# Mutations in a nanobody designed against an ArsR-type domain

The target was an HTH arsR-type domain-containing protein from Loktanella.

Target sequence (possibly one domain of the protein): MIMDENALAAAATVLHEMGGTVRLSVLCALRGGPRTVSQLQGAVDVPQALVSNHLRRLRAAGLVRSDRSPDDARIIFYSIADDRIHRVLDALSL

Starting nanobody (numbered sequentially along the chain): QVQLVETGGGLVQAGGSLRLSCAASGNTLGIILMGWYRQAPGKQRELVAAIDDDGFTFYADSVQGRFTISRDNAKNAVYLQMNSLTPEDTAVYFCNAKKVLSVRRLRFEHYWGQGTQVTVSS

All structures and binding outcomes described here were predicted by computation rather than measured.

Step 1. Relative to the starting design, which served as the first reference, D54→Y/F58→H was predicted to disfavor complex formation. Both positions lie in the binder's CDR2. D54 had formed a salt bridge with target R23 and rested against target H54. The tyrosine touched both and added a hydrogen bond to target R57, but it could not supply a negative charge. Binder H58 met target P47 much as the phenylalanine had. Losing an acid beside two arginines was a plausible cause, although the mutations were not tested separately.

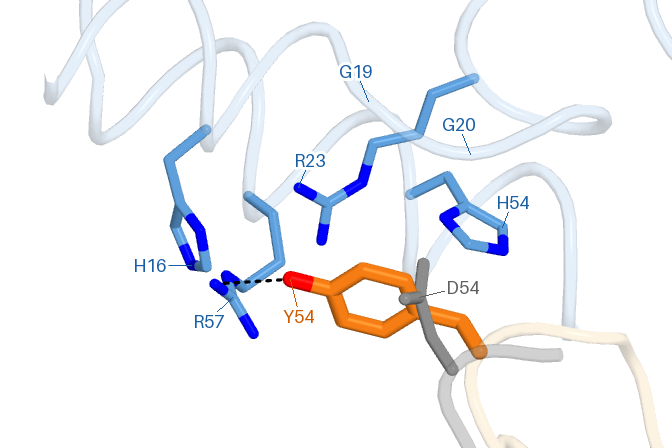
Close-up of binder D54→Y near target R23, H54 and R57, with the old side chain in gray, the new one in orange and the target's residues in blue. Dashes in these pictures mark polar contacts in a single prediction; the text counts only contacts that most of the models share.

Step 2. Computationally, the binder carrying I32→L/D54→P bound less favorably than the reference. In CDR1, L32 kept the isoleucine's contact with target T21 and also reached target V22. Elsewhere, binder L47 came against target P47, and binder V100 against target T21. P54, however, retained only the contact with target H54. The added packing apparently did not make up for a second removal of the salt bridge to target R23, and proline may also have strained CDR2.

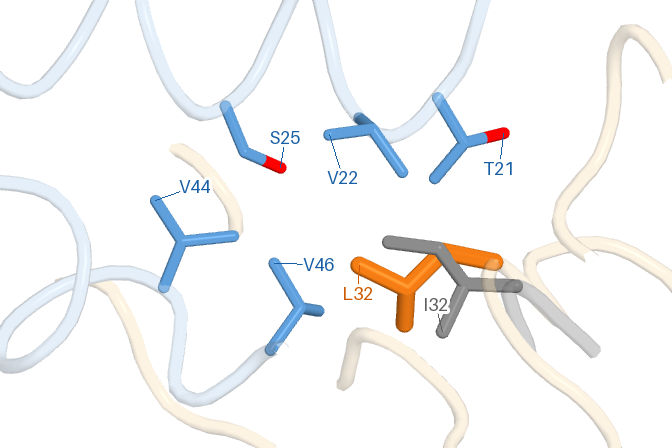
Close-up of binder I32→L with target T21, V22 and V46.

Step 3. The next pair, D52→N/V103→P, was predicted to hurt binding severely. In the reference, D52 of CDR2 was hydrogen-bonded to target H54, and V103 of CDR3 lay against target C28 and L94. The variant could not be placed reliably on the target, so its contacts were unknown. Asparagine removes a charge with little change in shape, while proline restricts the backbone. Either might have been responsible.

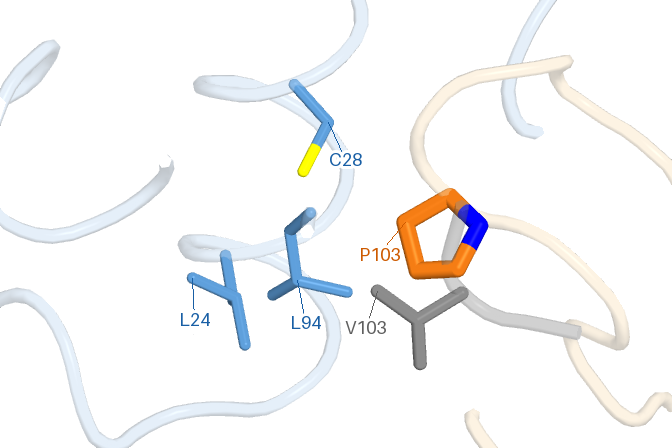
Close-up of binder V103→P with target L24, C28 and L94.

Step 4. Modelled engagement of the target by the L106→N variant remained about the same, and the reference was kept. The CDR3 leucine had covered target S25 and A29 on the face of a helix. The asparagine only grazed target A43, and binder V103 also lost touch with target L94. That these losses cost so little suggested that the leucine's packing contributed modestly.

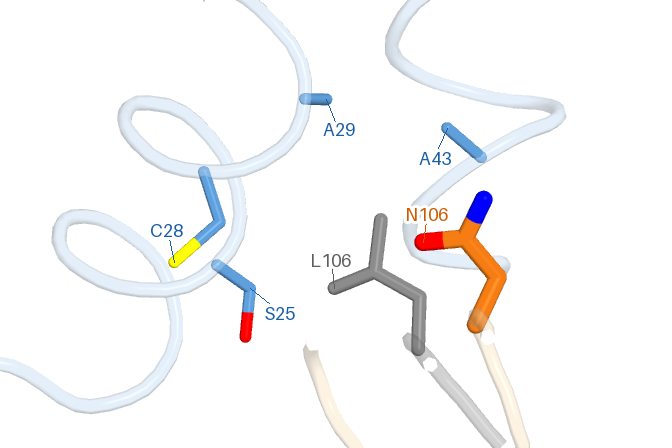
Close-up of binder L106→N with target S25, A29 and A43.

Step 5. Relative to the reference, D52→V/D53→Q appeared in the prediction to strongly disfavor complex formation. These neighboring CDR2 aspartates had made hydrogen bonds to target H54 and T21, respectively. No dependable binding arrangement emerged for the variant. Valine is branched and has no side-chain hydrogen-bonding group, and glutamine holds its polar group farther out than aspartate, so both may have fitted this polar site poorly.

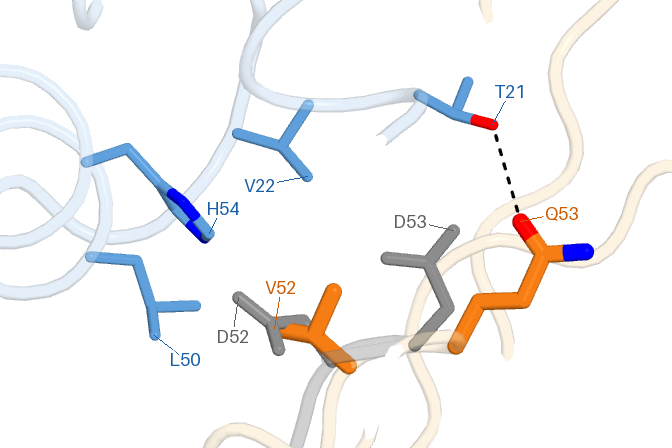
Close-up of binder D52→V/D53→Q with target T21, V22, L50 and H54.

Step 6. In the computation, the binder carrying D52→R bound far less favorably than the reference. This mutation alone, replacing the hydrogen-bond partner of target H54, left the position of the nanobody uncertain. Arginine is long and positive, and it would have been introduced near target R23 and R57. Crowding and charge repulsion were both reasonable explanations.

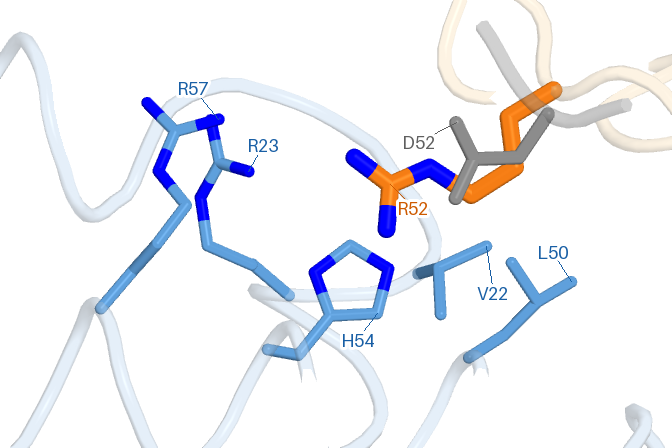
Close-up of binder D52→R with target R23, L50, H54 and R57.

Step 7. Next came L33→P/T57→H, which was predicted to hurt binding greatly. Binder L33 in CDR1 had made a nonpolar contact with target V46, whereas binder T57 in CDR2 had only brushed target L50. Modelling yielded no trustworthy complex. Proline would shorten the side chain and could distort the end of CDR1, making it the likelier cause, but an effect of the histidine could not be excluded.

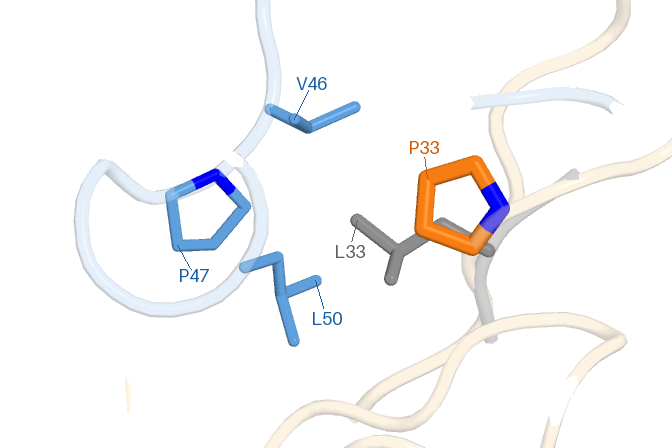
Close-up of binder L33→P with target V46, P47 and L50.

Step 8. Predicted engagement by the F56→L/T57→N variant was essentially unchanged, and the mutations were not retained. The CDR2 phenylalanine had lain across target N53 and H54, and the leucine kept only H54. Binder N57 remained at the fringe of target L50, as the threonine had been, while binder D54 lost its contact with target H54. An aromatic ring therefore seemed dispensable at binder position 56.

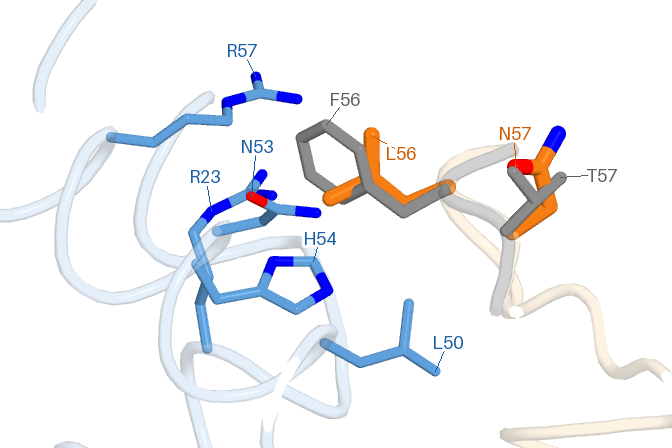
Close-up of binder F56→L/T57→N with target L50, N53 and H54.

Step 9. Relative to the reference, D52→G was predicted to favor complex formation, and this variant became the new reference. The glycine made no persistent contact with the target, so the hydrogen bond to target H54 disappeared. The surrounding contacts shifted: binder L47 gained target P47, binder D54 gained target G20, and binder F56 gained target L50. Meanwhile, binder L33 left target V46, binder D54 left target H54, and binder F58 left target P47.

Removing the side chain may have let CDR2 settle differently, though the exchanged contacts did not clearly explain the gain. The hydrogen bond was evidently not essential, which suggested that the arginine in step 6 had done harm through its own bulk or charge.

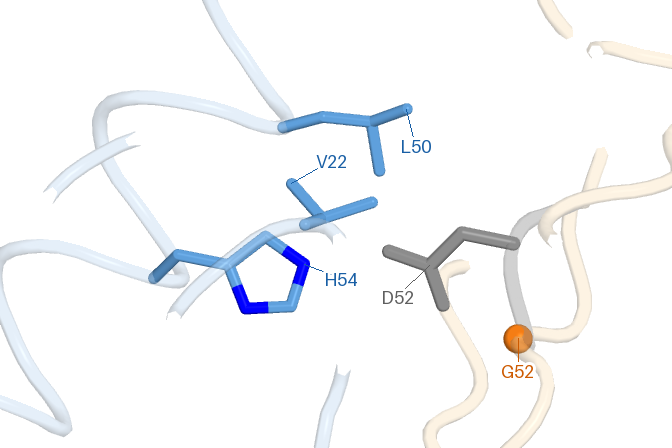
Close-up of binder D52→G with target V22, L50 and H54.

Step 10. Computationally, the binder carrying D53→L bound much less favorably than the new reference. The CDR2 aspartate had been hydrogen-bonded to target T21, including its backbone, at the start of a helix. With leucine, no convincing complex was obtained. An aspartate is well suited to the exposed backbone amides of a first helical turn, whereas leucine offers them no partner. This single mutation pointed to D53 as an anchor, consistent with the outcome of step 5.

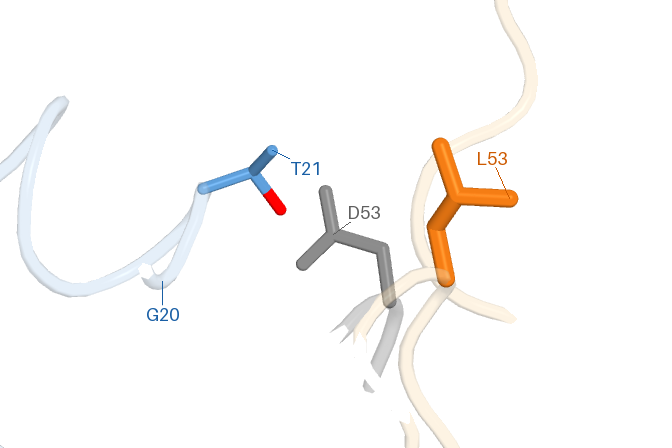
Close-up of binder D53→L with target G20 and T21.

Step 11. The CDR3 pair V103→T/R104→N was predicted to hurt binding substantially. In the reference, V103 contacted target L24 and L94, and R104 also lay against L94, the last residue of the target chain. The threonine made only marginal contact with L94, and the asparagine had no lasting partner. Together, the polar replacement and the shorter side chain appeared to release this part of CDR3 from a hydrophobic patch.

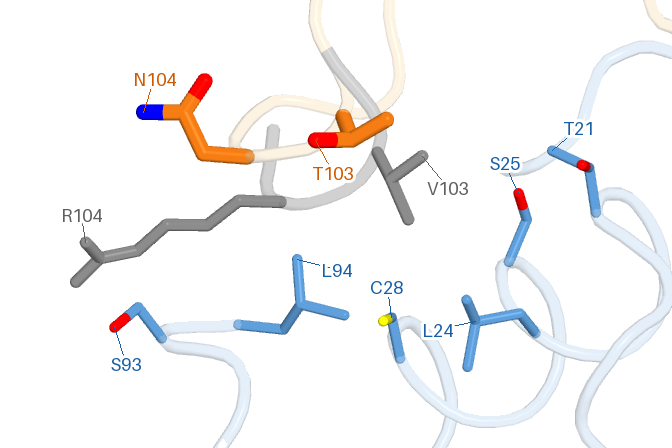
Close-up of binder V103→T/R104→N with target L24, S93 and L94.

Step 12. Modelled engagement by the R104→K/F108→H variant fell sharply. In CDR3, K104 preserved the contact with target L94. H108 still lay against target V44, as the phenylalanine had, and added a hydrogen bond to its backbone. The contacts thus did not explain the decline. Histidine's more polar ring may have suited the valine less well, but the lysine could also have contributed.

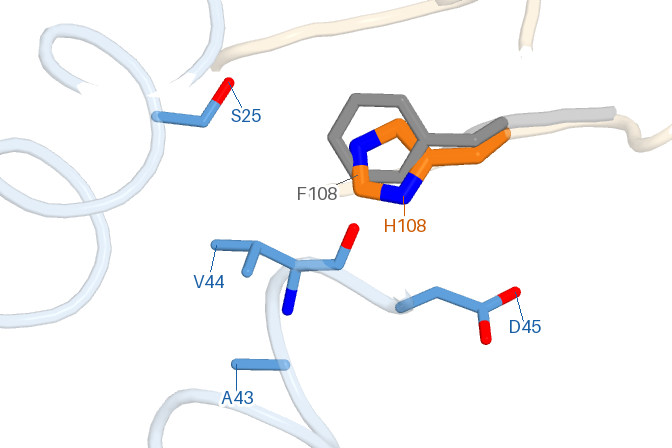
Close-up of binder F108→H with target A43, V44 and D45.

Step 13. Relative to the reference, L106→Y was computed to strongly disfavor complex formation. The CDR3 leucine had sat against target S25 and A29, and the tyrosine variant had no well-defined placement. Because asparagine had been tolerated here in step 4, loss of the leucine's contacts was an unlikely explanation. More probably, the space against the target helix was too shallow for a large ring.

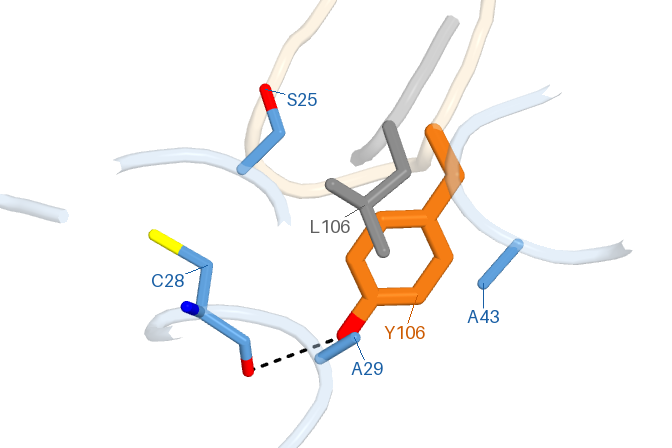
Close-up of binder L106→Y with target S25, C28 and A29.

Step 14. In the prediction, the binder carrying L33→F bound far less favorably than the reference. This CDR1 leucine contacted target L50 in the reference, having contacted target V46 in the starting design. The phenylalanine variant produced no credible binding arrangement. Since both side chains are hydrophobic, size or shape was the likely problem. Taken with step 7, this suggested a closely fitted site.

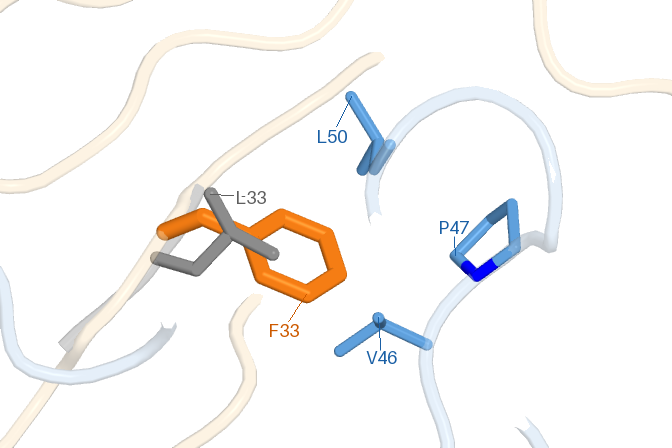
Close-up of binder L33→F with target V46, P47 and L50.

Step 15. The pair I32→F/V103→L was predicted to help binding, and it was carried forward with G52 as the new reference. In CDR1, F32 extended the contact with target T21 to target V22. In CDR3, L103 kept target L24 and L94 and added target S25. Binder L33 regained target V46, and binder K98 gained a contact and salt bridge with target D45 while losing its hydrogen bond to the backbone of target V44. Binder F56 moved off target L50 and R57.

Both larger hydrophobic side chains seemed to cover more of the same target helix. Their individual contributions were not resolved by this step.

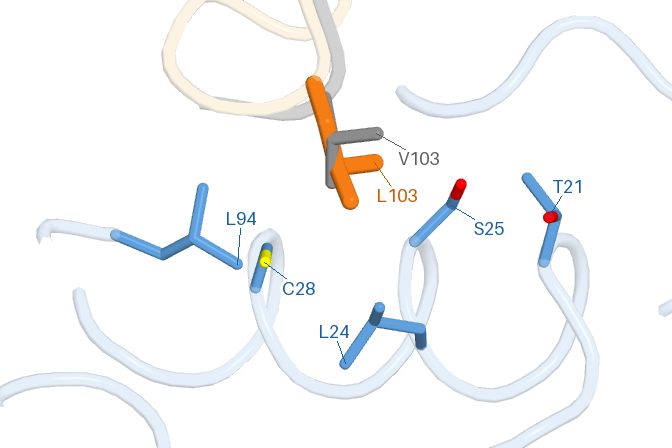
Close-up of binder V103→L with target L24, S25 and L94.

Step 16. Predicted engagement by the F32→I/F56→Y variant stayed close to that of the reference, which was kept. Restoring isoleucine in CDR1 gave up target V22, and binder L33 again lost target V46. In CDR2, Y56 kept target H54, reached target L50 and formed a hydrogen bond with target N53. Binder K98 recovered its bond to the backbone of target V44. The gains and losses may have cancelled, or both mutations may have mattered little.

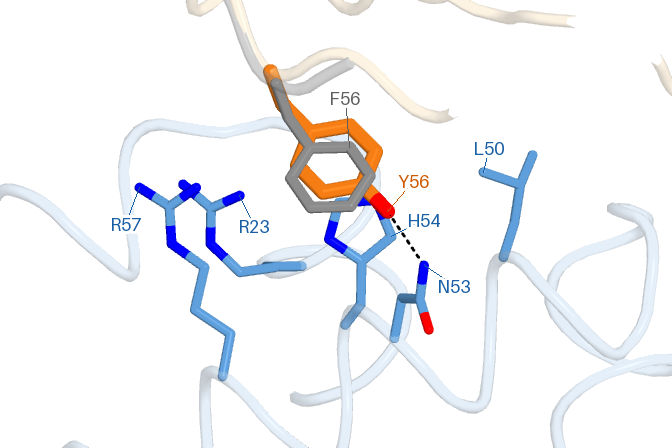
Close-up of binder F56→Y with target L50, N53 and H54.

Step 17. Relative to the reference, G52→D/L103→Y was predicted to favor complex formation, and the variant became the reference. Where glycine had offered no stable contact, D52 restored the hydrogen bond to target H54. Y103 retained the leucine's contacts with target L24, S25 and L94, and it both lay against and hydrogen-bonded to target T21. Binder F32 gained target V46, and binder D54 gained target H54 and a salt bridge to target R57. In exchange, binder L33 lost target L50, binder D54 lost target G20, and binder D53 lost its bond to the T21 backbone.

Tyrosine plausibly suited a hydrophobic patch with a polar threonine at its edge. However, it was not tested alone, and the return of aspartate, after glycine had been favored in step 9, suggested that the preference at position 52 might depend on the rest of the interface.

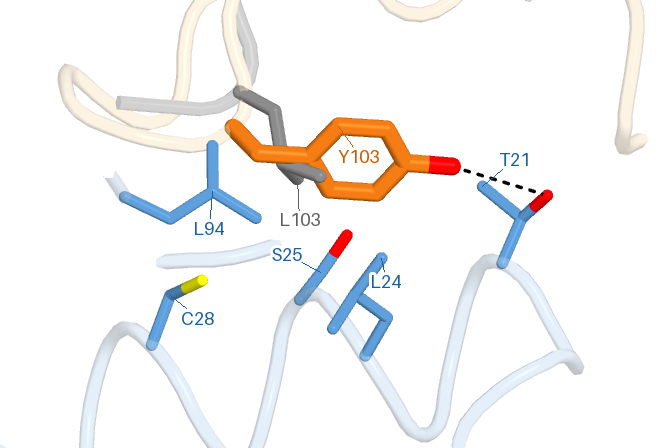
Close-up of binder L103→Y with target T21, L24, S25 and L94.

Step 18. Computationally, the binder carrying F58→D/Y103→W bound much less favorably than the reference. In CDR3, W103 touched the same target residues as the tyrosine but lacked the hydrogen bond to target T21. In CDR2, D58 kept the contact with target P47 and added target A49, placing a charge against nonpolar side chains. The salt bridge from binder D54 to target R57 was lost, as was the contact of binder V100 with target T21. The missing hydroxyl, the larger ring and the poorly matched charge could each have contributed.

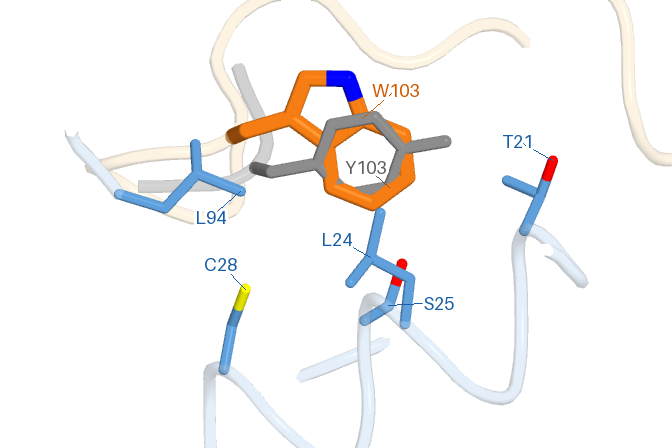
Close-up of binder Y103→W with target T21, L24, S25 and L94.

Step 19. The pair F56→V/F108→D was predicted to hurt binding. In CDR2, V56 kept target N53 and H54 and exchanged target R57 for L50. In CDR3, D108 scarcely reached target V44, which the phenylalanine had covered. Binder K98 lost its bond to the V44 backbone and its packing against target D45, and binder V100 lost target T21, although binder L106 gained target A43. Position 56 had tolerated other replacements, so the likelier cause was D108, which removed a hydrophobic contact and brought an acid near target D45.

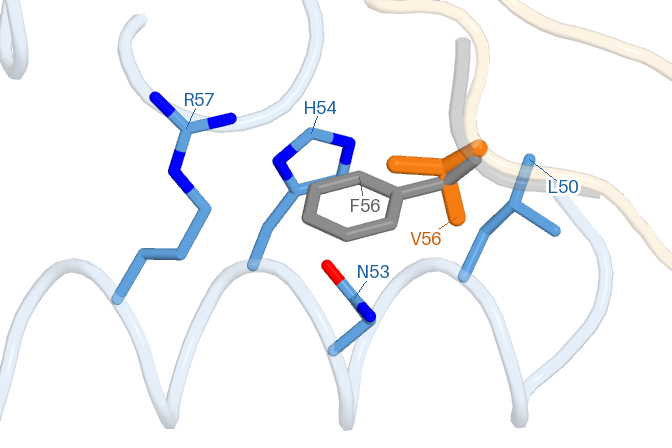
Close-up of binder F56→V with target L50, N53, H54 and R57.

The best design overall was the reference established in step 17: QVQLVETGGGLVQAGGSLRLSCAASGNTLGIFLMGWYRQAPGKQRELVAAIDDDGFTFYADSVQGRFTISRDNAKNAVYLQMNSLTPEDTAVYFCNAKKVLSYRRLRFEHYWGQGTQVTVSS

It differed from the starting nanobody by I32→F/V103→Y, since position 52 had reverted to aspartate. Its predicted binding was far better than that of the start, and the modelled interface was of moderate confidence.

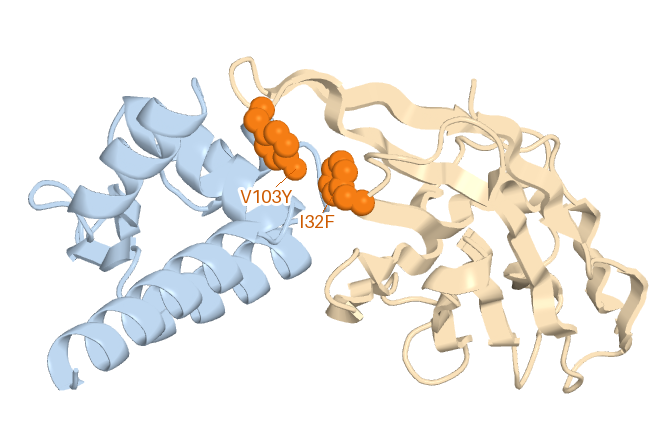
The final complex, with the target in pale blue, the binder in pale orange and the side chains that differ from the start shown as orange spheres.

The predictions favored a binder that covered the target helix beginning at T21 from two loops. In CDR1, F32 lay against target T21, V22 and V46. In CDR3, position 103 appeared to suit a sizeable, largely hydrophobic side chain against target L24, S25 and L94, with tyrosine adding a hydrogen bond to T21. They also favored short acidic residues in CDR2: D53 for target T21, and D54 for target R23 and R57. Position 52 accepted aspartate, bonded to target H54, or glycine. The favored designs retained L33 near target V46, R104 against target L94, F108 against target V44, and K98 paired with target D45, although K98 was never varied. Binder positions 56 and 57 appeared more permissive, and position 106 accepted leucine or asparagine.

The predictions argued most directly against arginine at binder position 52, leucine at 53, phenylalanine at 33 and tyrosine at 106. Less certainly, because the evidence came from paired mutations, they disfavored prolines in the contacting loops, removal of the acid at 54, polar or charged replacements at 58 and 108, replacement of R104, and threonine or tryptophan at 103.